The starting design is a helical minibinder of 84 residues, set against a YchJ family protein from Actinomycetes.

Target sequence: MSHPTDPCPCGSGATLEQCCGPIIDGTRAAATAEELMRSRYSAFAVLRTDPGAHAHLLRSHHPRTRPESVRAVPGLEWSGLEVVETTGGHMGDETGTVTFRAHWRATIDGRTGVQTEQSRFERRGGRWVYTDGDVTEG

Starting binder: VRPALAALLDEIDDDILDRLTDDDARDAFFERFLKAAVGEGADEFVDRLYRFQIRFYFQRLSRKPKRKLARRFRRLRRAYRRQQ

The two are predicted to dock like this:
């Protein structure tokens, strides 16, 4: 049910097609680690309905740590994103981190939760890629 | 009648997670556990299971997910049984 004119899942205030959509479909490269992180979050949020999201998540993940496949989390919807802090990851940088809170809602019982992660990024062949991250757990 | 979650945990051995060879089977496995835990009202276990599931899919327990999944699952099962 994700349409280009829907609000971008990343919470930027723009529509999907004006924000993460072109990065997800590969017509524009993310200029910063934060842009990549937002696009990856949006791709997870639209993974069930956008055929480009799967490819984007694999392409934007460093080959050394890349999973064989990615899938939507069953019974769970991503419902919000807060970028807490960034370190590096600017257009001229080679590495960066983005700390964010990803909000989720379970479709089975309506339960909500938050997952906080500090994600690491590096530039590879002129493009930002995700390498790994540290998740804060309860 | 035994609680559904306890029955499901007794039904599942450590090797079943290694035998789930496709993504649809794994998705169905998590769904069964979540439904059982929610239906029983085992809130602490439900929270742990959601966080484990999210971590598995979002962060990727990448190259060795079966072994890490089985190990974490055994810890969850022990914690649940101690609270019974």
């Amino acid at each position: 049910m994700s349409h280009p004119t829907d609000p971008c899942p990343c919470g930027s205030g723009a529509t999907l097609e004006q924000c993460c959509g072109p990065i997800i479909d590969g017509t524009r490269a993310a200029a910063t680690a934060e842009e990549l992180m937002r696009s990856r979050y949006s791709a997870f949020a639209v993974l069930r309905t956008d055929p480009g999201a799967h490819a984007h998540l694999l392409r934007s993940h460093h080959p050394r740590t890349r999973p064989e496949s990615v899938r939507a989390v069953p019974g769970l919807e991503w419902s919000g994103l807060e970028v807490v802090e960034t370190t590096g990851g600017h257009m001229g940088d080679e590495t960066g981190t983005v700390t964010f809170r990803a909000h989720w809602r379970a479709t089975i019982d309506g339960r909500t939760g938050v997952q906080t992660e500090q994600s690491r990024f590096e530039r590879r062949g002129g493009r930002w890629v995700y390498t790994d991250g540290d998740v804060t757990e309860g | 009648v035994r609680p559904a979650l306890a029955a499901l945990l007794d039904e599942i051995d450590d090797d079943i997670l290694d035998r789930l060879t496709d993504d649809d089977a794994r998705d169905a496995f998590f769904e069964r556990f979540l439904k059982a835990a929610v239906g029983e009202g085992a809130d602490e276990f439900v929270d742990r299971l959601y966080r484990f599931q999210i971590r598995f899919y979002f962060q990727r327990l990448s190259r060795k997910p079966k072994r890490k999944l089985a190990r974490r699952f055994r810890r969850l099962r022990r914690a649940y049984r101690r609270q019974q």

Binder helix 4 lies across the target's strands, placing Tyr50, Ile54 and Phe58 on a largely aromatic surface, while helix 3 presents Asp23, Asp24 and Asp27 to target Arg71. All structures and binding outcomes described here come from computation, not experiment. Every substitution is in the binder, and each variant is built on the best design so far.

The first variant is Asp27→Val/Asp43→Glu/Ser62→His. The two aspartates form salt bridges with target Arg71 and Arg111 respectively, while Ser62 has no steady partner. If tested, it is expected to come out far behind the starting design. No reliable binding arrangement emerges. Removing a charge beside Arg71 may contribute, but the three effects cannot be separated.

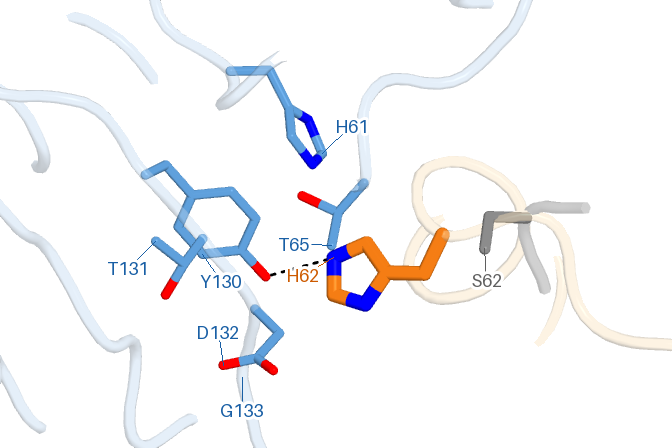
Ser62→His near target His61, Thr65 and Tyr130, with the old side chain gray, the new one orange and target residues blue. These views use one predicted model apiece and draw its polar contacts as dashes; a bond that most other predictions lack is treated as absent in the text.

Asp27→Asn/Arg60→Met neutralizes that same partner of Arg71 and replaces an arginine resting on target Pro67. This variant is predicted to bind more loosely than the starting design. Again the binder finds no well-defined placement. Asparagine keeps aspartate's shape without its charge, which suggests the charge matters, although Met60 could also be responsible.

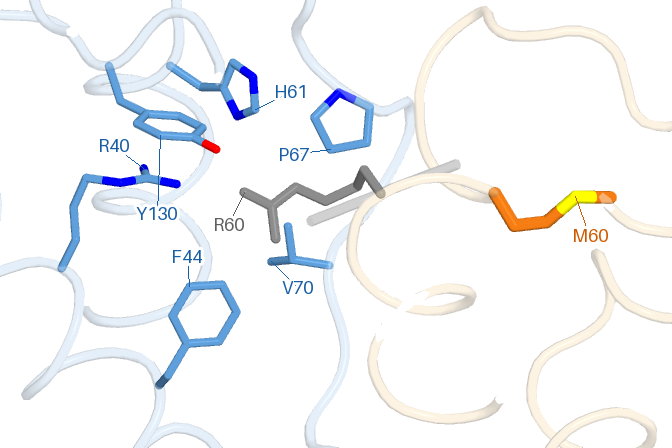
Arg60→Met, laid onto the earlier design's pose, near target Phe44, Pro67 and Val70.

In Tyr50→Arg/Gln59→His/Leu61→Pro, the outgoing tyrosine lies against target Trp104, Ala106 and Arg111 and hydrogen-bonds to Asp109. Gln59 meets target Glu117 and Val135, and Leu61 has no regular contact. The binder's predicted hold is stronger, and all three are kept. Arg50 still leans on Trp104 and bonds to the target backbone at Pro74, while His59 adds a hydrogen bond to target Tyr130. Both plausibly help, as might a loop stiffened by proline.

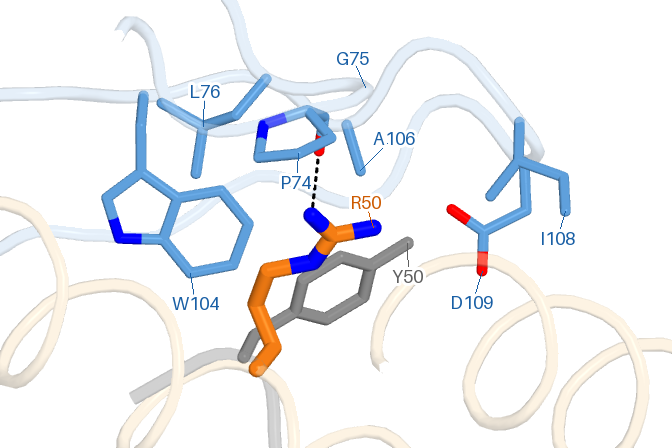
Tyr50→Arg among target Pro74, Trp104 and Asp109.

Gln53→Leu removes a side chain that touches target Val73 and hydrogen-bonds to the Pro74 backbone. Modelled in complex, it is seemingly a stronger binder, and it is carried forward. Leu53 only grazes those residues, but its neighbors adjust: Arg50 trades its backbone bond for a salt bridge with target Asp109, despite nearby Arg111, and Ile54 reaches target Gln115. The benefit may therefore be indirect.

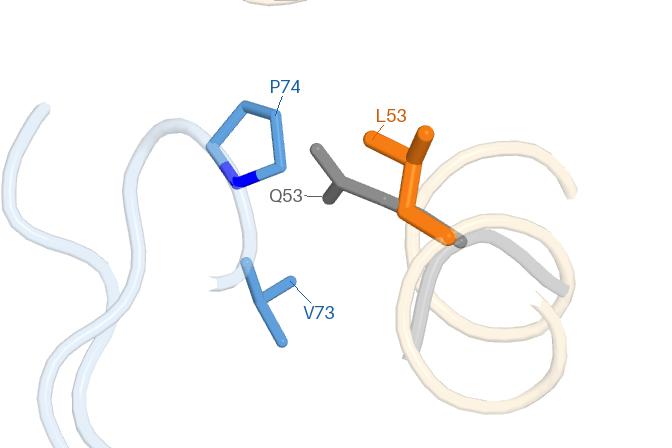
Gln53→Leu beside target Val73 and Pro74.

Asp27→Glu/Phe58→Tyr/His59→Lys alters a partner of Arg71, the ring nestled among target Phe44, Trp78 and Phe100, and a histidine now bonded to target Gln115 and Glu117. It is expected to fall behind the best design so far. Glu27 preserves the salt bridge, but Tyr58 loses Trp78 and Phe100, and Lys59 exchanges the histidine's contacts for a backbone bond to target Gly133. A hydroxyl may fit poorly in so nonpolar a pocket.

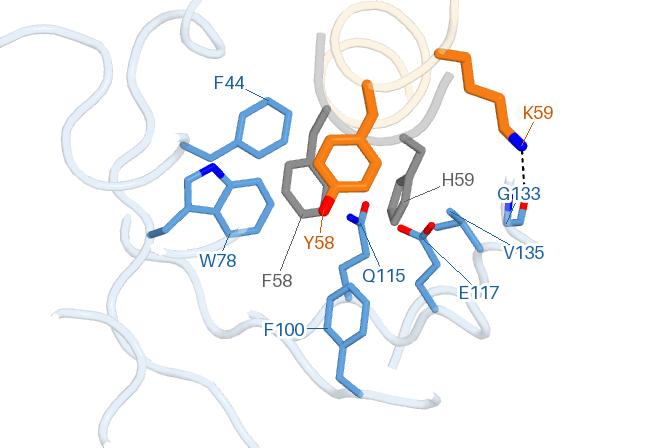
Phe58→Tyr/His59→Lys with target Phe44, Trp78, Phe100 and Glu117.

Lys68→Gln changes a helix 5 position with no lasting target contact. Its predicted binding is about the same as that of the best design so far, so lysine stays. Glutamine makes no steady contact either, and although binder Arg51 pairs with target Glu137, no net benefit appears.

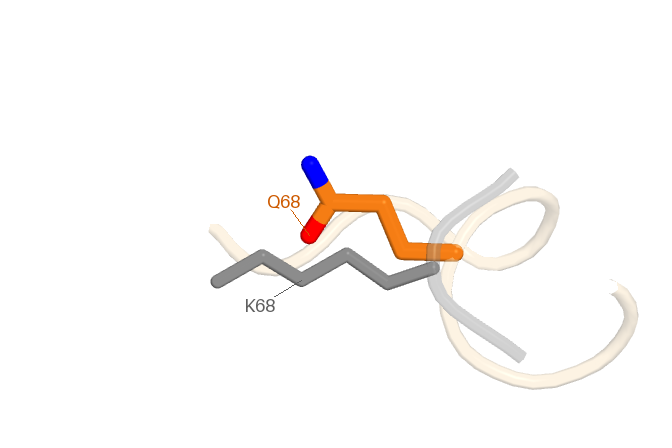
Lys68→Gln, with no target residue close enough to draw.

Arg60→Lys/Arg63→Lys concerns the loop after helix 4, where Arg60 now just brushes target Gly133 and Arg63 bonds to the backbone of target Arg64. The computed grip strengthens, and both lysines are retained. Lys60 hydrogen-bonds to the Gly133 backbone. Lys63 bonds to the backbone of target Pro63 and Arg64 and lies along Thr65 and Arg66. Lysine's compact charged tip may reach these carbonyls more easily than arginine's broad one.

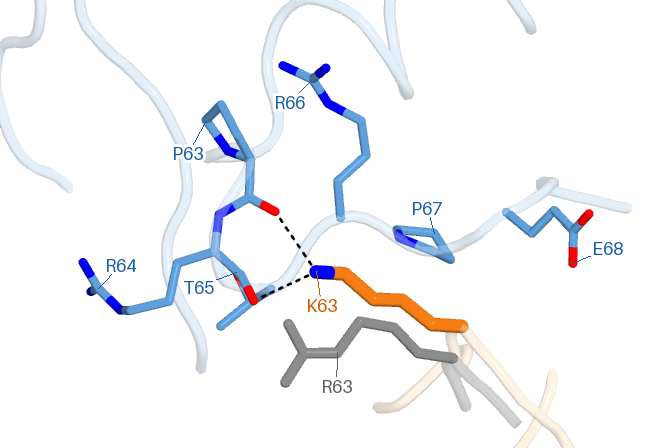
Arg63→Lys along the target loop from Pro63 to Glu68.

Gln83→Ser shortens a residue near the binder's C terminus that does not engage the target. The modelled complex seems no different in strength, and the substitution is dropped. Serine is equally uninvolved, and a hydrogen bond from binder Glu31 to the target's Gly75 backbone lapses without evident cost.

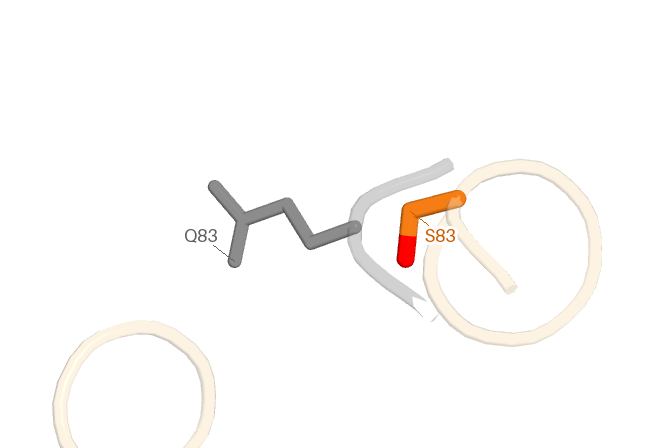
Gln83→Ser, with no target residue in drawing range.

In Glu31→Gln/Leu34→Ile/Tyr57→Arg, Glu31 starts out making that Gly75 bond, Leu34 touches target Ile108, and Tyr57 covers the target loop from Arg71 to Pro74. If tested, this variant is expected to trail the best design so far by a wide margin. The binder shifts: Gln31 and Ile34 touch Pro74, Arg57 turns toward target Phe44 and Glu117, and Phe58 loses Trp78 and Phe100. Arginine may be drawing helix 4 out of register, its new salt bridge a poor exchange for the aromatic packing.

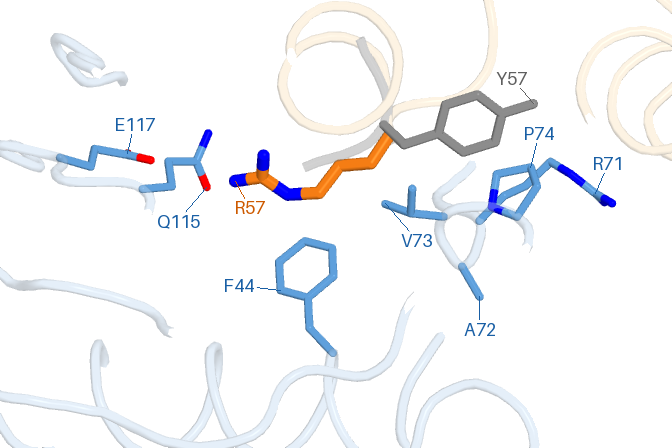
Tyr57→Arg with target Phe44, Arg71, Pro74 and Glu117.

Ile16→Leu/Thr21→Gly/Phe30→Ala/Phe33→Val involves just one steady interface residue, Phe30, which sits against target Pro74. The variant is predicted to be tighter than the best design so far and takes its place. Ala30 still touches Pro74, Asp27 settles against Arg71, and binder Pro65 gains target Glu68, though some hydrogen bonds disappear. Smaller side chains may let helix 3 seat differently, but no single substitution can be credited.

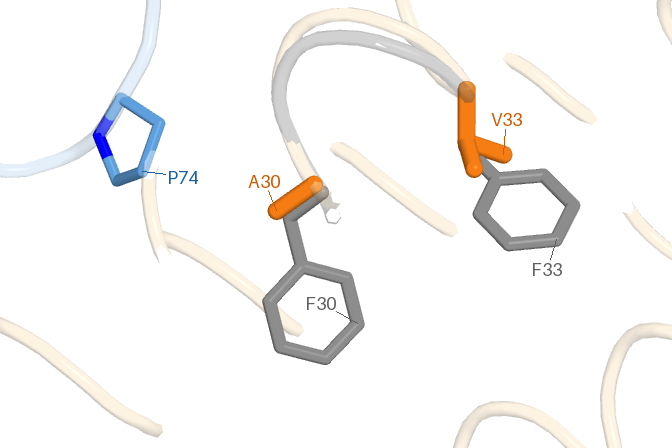
Phe30→Ala/Phe33→Val near target Pro74.

Leu5→Ala/Lys68→Val changes helices 1 and 5 at positions without steady target contacts. The predicted hold is much weaker. Neither new residue engages the target, and the loss of one bond, from Lys63 to the target's Arg66 backbone, hardly explains so large a drop. The fold may suffer, since alanine could leave a cavity and valine is a poor helix former.

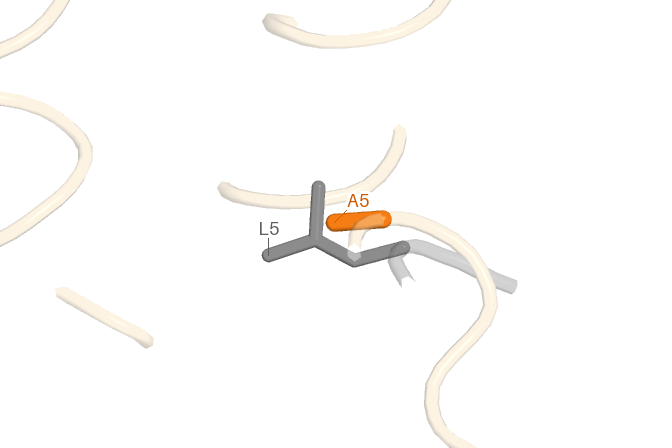
Leu5→Ala, with no target residue near enough to show.

Asp24→Glu/Phe58→Leu lengthens a salt-bridge partner of target Arg71 and replaces the ring in the aromatic pocket. As modelled, this is a far weaker binder. Glu24 scarcely reaches Arg71, so charge alone seems insufficient without the proper geometry. Leu58 keeps target Phe44 and Trp78 and picks up Val73, but misses Phe100, perhaps leaving the pocket underfilled. Either change could account for the loss.

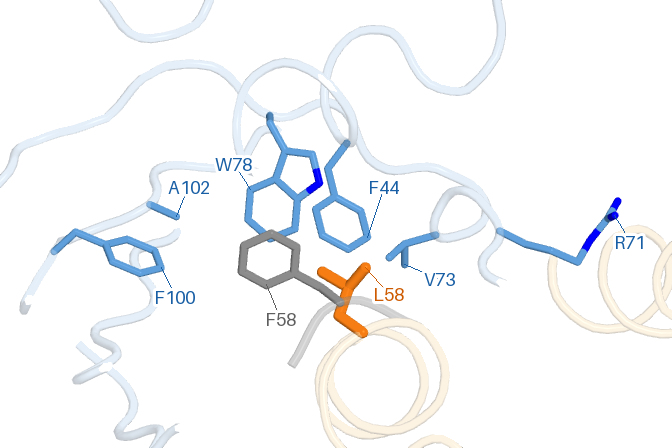
Phe58→Leu among target Phe44, Val73, Trp78 and Phe100.

Ile12→Val/Leu17→Met makes conservative exchanges in helix 2 and the loop before it, where neither residue holds on to the target. It is expected to come out ahead of the best design so far, and both substitutions are adopted. The contacts are unchanged and offer no explanation; altered packing within the binder is one possibility.

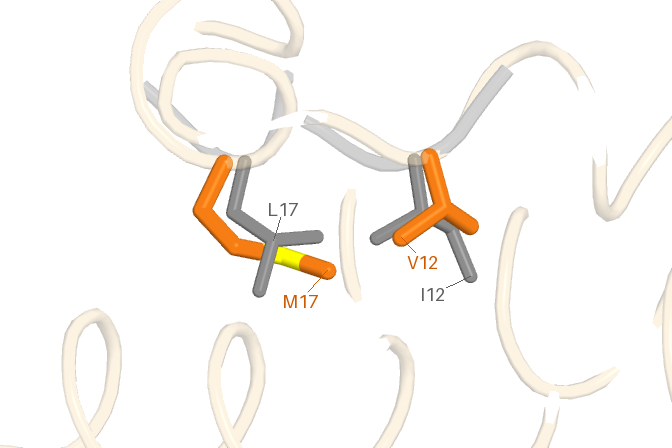
Ile12→Val/Leu17→Met, with no target residue close enough to appear.

Lys35→Ala/Gly39→Ala modifies helix 3, where Lys35 rests on target Ile108 and Gly39 has no steady partner. Predicted binding is about level, and the pair is set aside. Ala35 barely reaches Ile108 and Ala39 adds no contact. Either both changes matter little or their effects cancel.

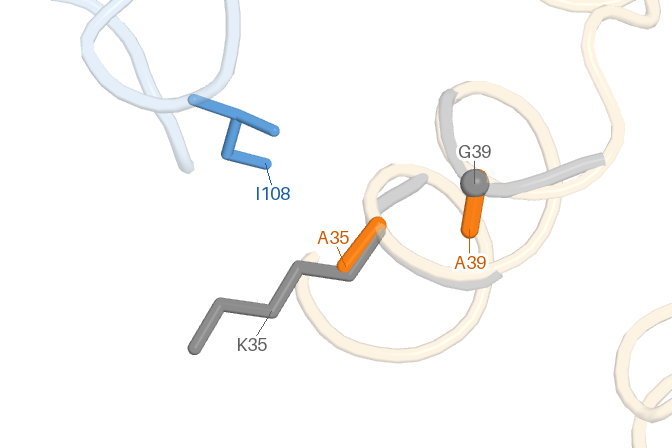
Lys35→Ala/Gly39→Ala near target Ile108.

Asp24→Gln/Asp27→Lys/Lys35→Phe/Arg50→Tyr replaces both salt-bridge partners of target Arg71, the lysine on Ile108, and the arginine that meets Trp104 and Asp109. The expected hold is far weaker. The binder has no dependable position on the target. Tyr50 was compatible with a defined complex in the starting design, so suspicion falls more on removing two acids and putting a positive charge beside Arg71.

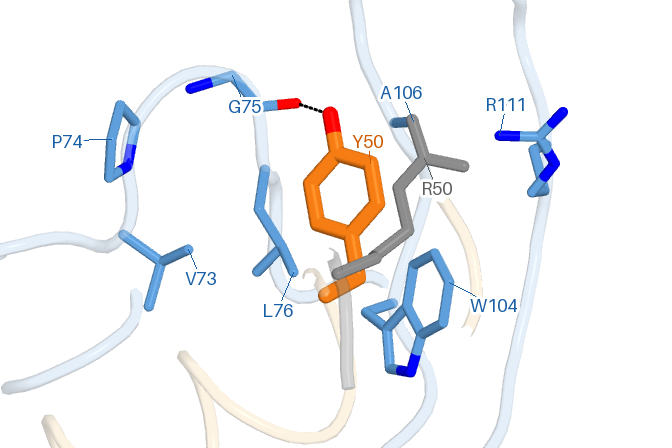
Arg50→Tyr with target Pro74, Trp104 and Arg111.

Lys35→Ala now appears alone, trimming the side chain that leans on target Ile108. The modelled variant seems to bind much as before, and Lys35 remains. Alanine again makes only glancing contact, which indicates that the lysine's packing contributes little and that Gly39→Ala was also roughly neutral.

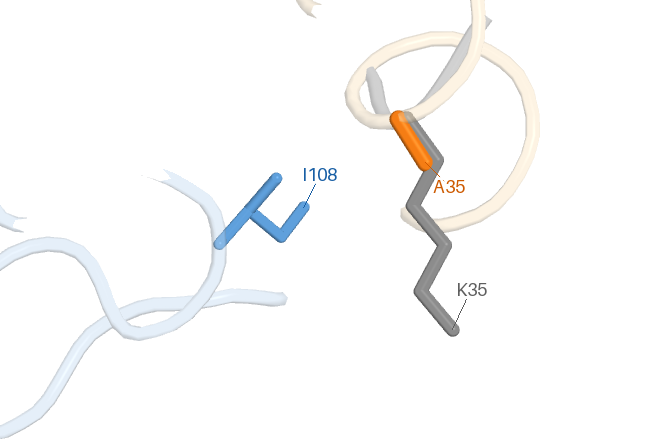
Lys35→Ala beside target Ile108.

Arg55→Ala/Tyr57→Glu removes an arginine that now only skims target Val135 and the ring spanning target Arg71, Val73 and Pro74. It is predicted to finish far behind the best design so far. Ala55 grazes target Gln115. Glu57 keeps Arg71 and Val73 and adds a backbone bond to the former, but loses Pro74, while binder Asp47 loses its salt bridge to Arg111. Even beside an arginine, an acid appears to be a poor replacement for a broad ring.

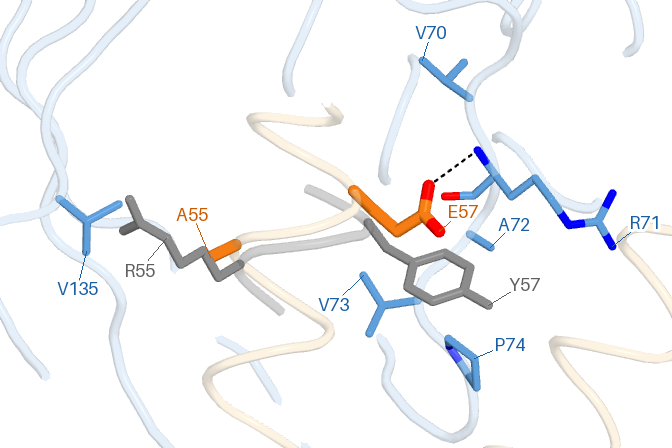
Arg55→Ala/Tyr57→Glu with target Arg71, Val73, Pro74 and Val135.

Tyr57→Lys/His59→Tyr replaces the same ring together with the histidine bonded to target Gln115 and Glu117. Computed binding is much looser. Lys57 loses Pro74 and brings like charge close to Arg71, while Tyr59 keeps Glu117 and Val135 but not Gln115. Backbone bonds to target Gly133 and Glu68 also vanish. Repulsion may contribute, but lost ring coverage better fits all three replacements of Tyr57, though none was tried alone.

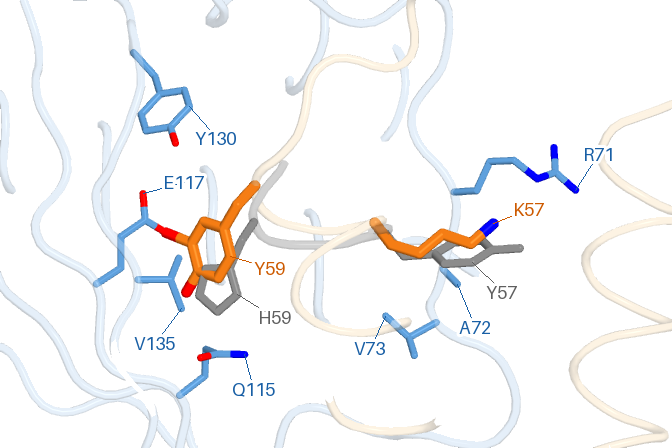
Tyr57→Lys/His59→Tyr near target Arg71, Val73, Gln115 and Glu117.

The best design overall is the one completed by Ile12→Val/Leu17→Met. It also carries Leu16, Gly21, Ala30, Val33, Arg50, Leu53, His59, Lys60, Pro61 and Lys63, and is predicted to bind far better than the start, through a confidently modelled interface.

Final binder: VRPALAALLDEVDDDLMDRLGDDDARDAFAERVLKAAVGEGADEFVDRLRRFLIRFYFHKPSKKPKRKLARRFRRLRRAYRRQQ

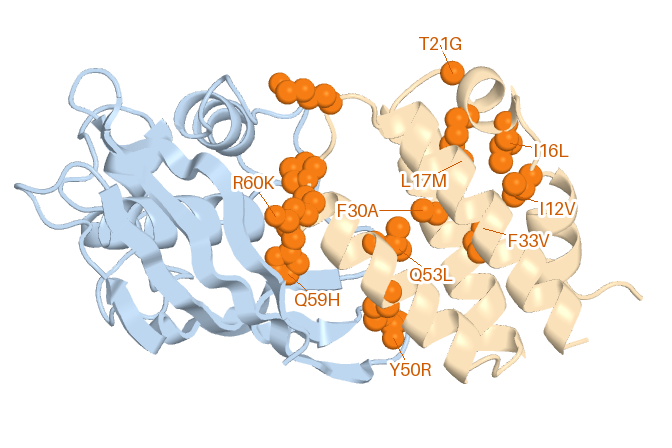
The final complex, with the target pale blue, the binder pale orange and side chains that differ from the start as orange spheres.

The predictions favor a nonpolar center on helix 4: Phe58 among target Phe44, Trp78 and Phe100, Ile54 on target Leu76 and Trp104, and Tyr57 across target Arg71, Val73 and Pro74. Around it they favor complementary charges, with Asp24 and Asp27 facing target Arg71, Asp43 and Asp47 facing Arg111, and Arg50 and Arg51 meeting Asp109 and Glu137. The favored designs also have Leu53, His59 bonded to target Gln115 and Glu117, and lysines at 60 and 63 reaching the target's backbone. Binder positions 35, 39 and 83 appear more forgiving.

The predictions argue against charged residues at 57, tyrosine or leucine at 58, and lengthening or neutralizing the acids beside Arg71, although each warning rests on combined substitutions. They also counsel care away from the interface, where residues with no steady target contact can move computed binding in either direction.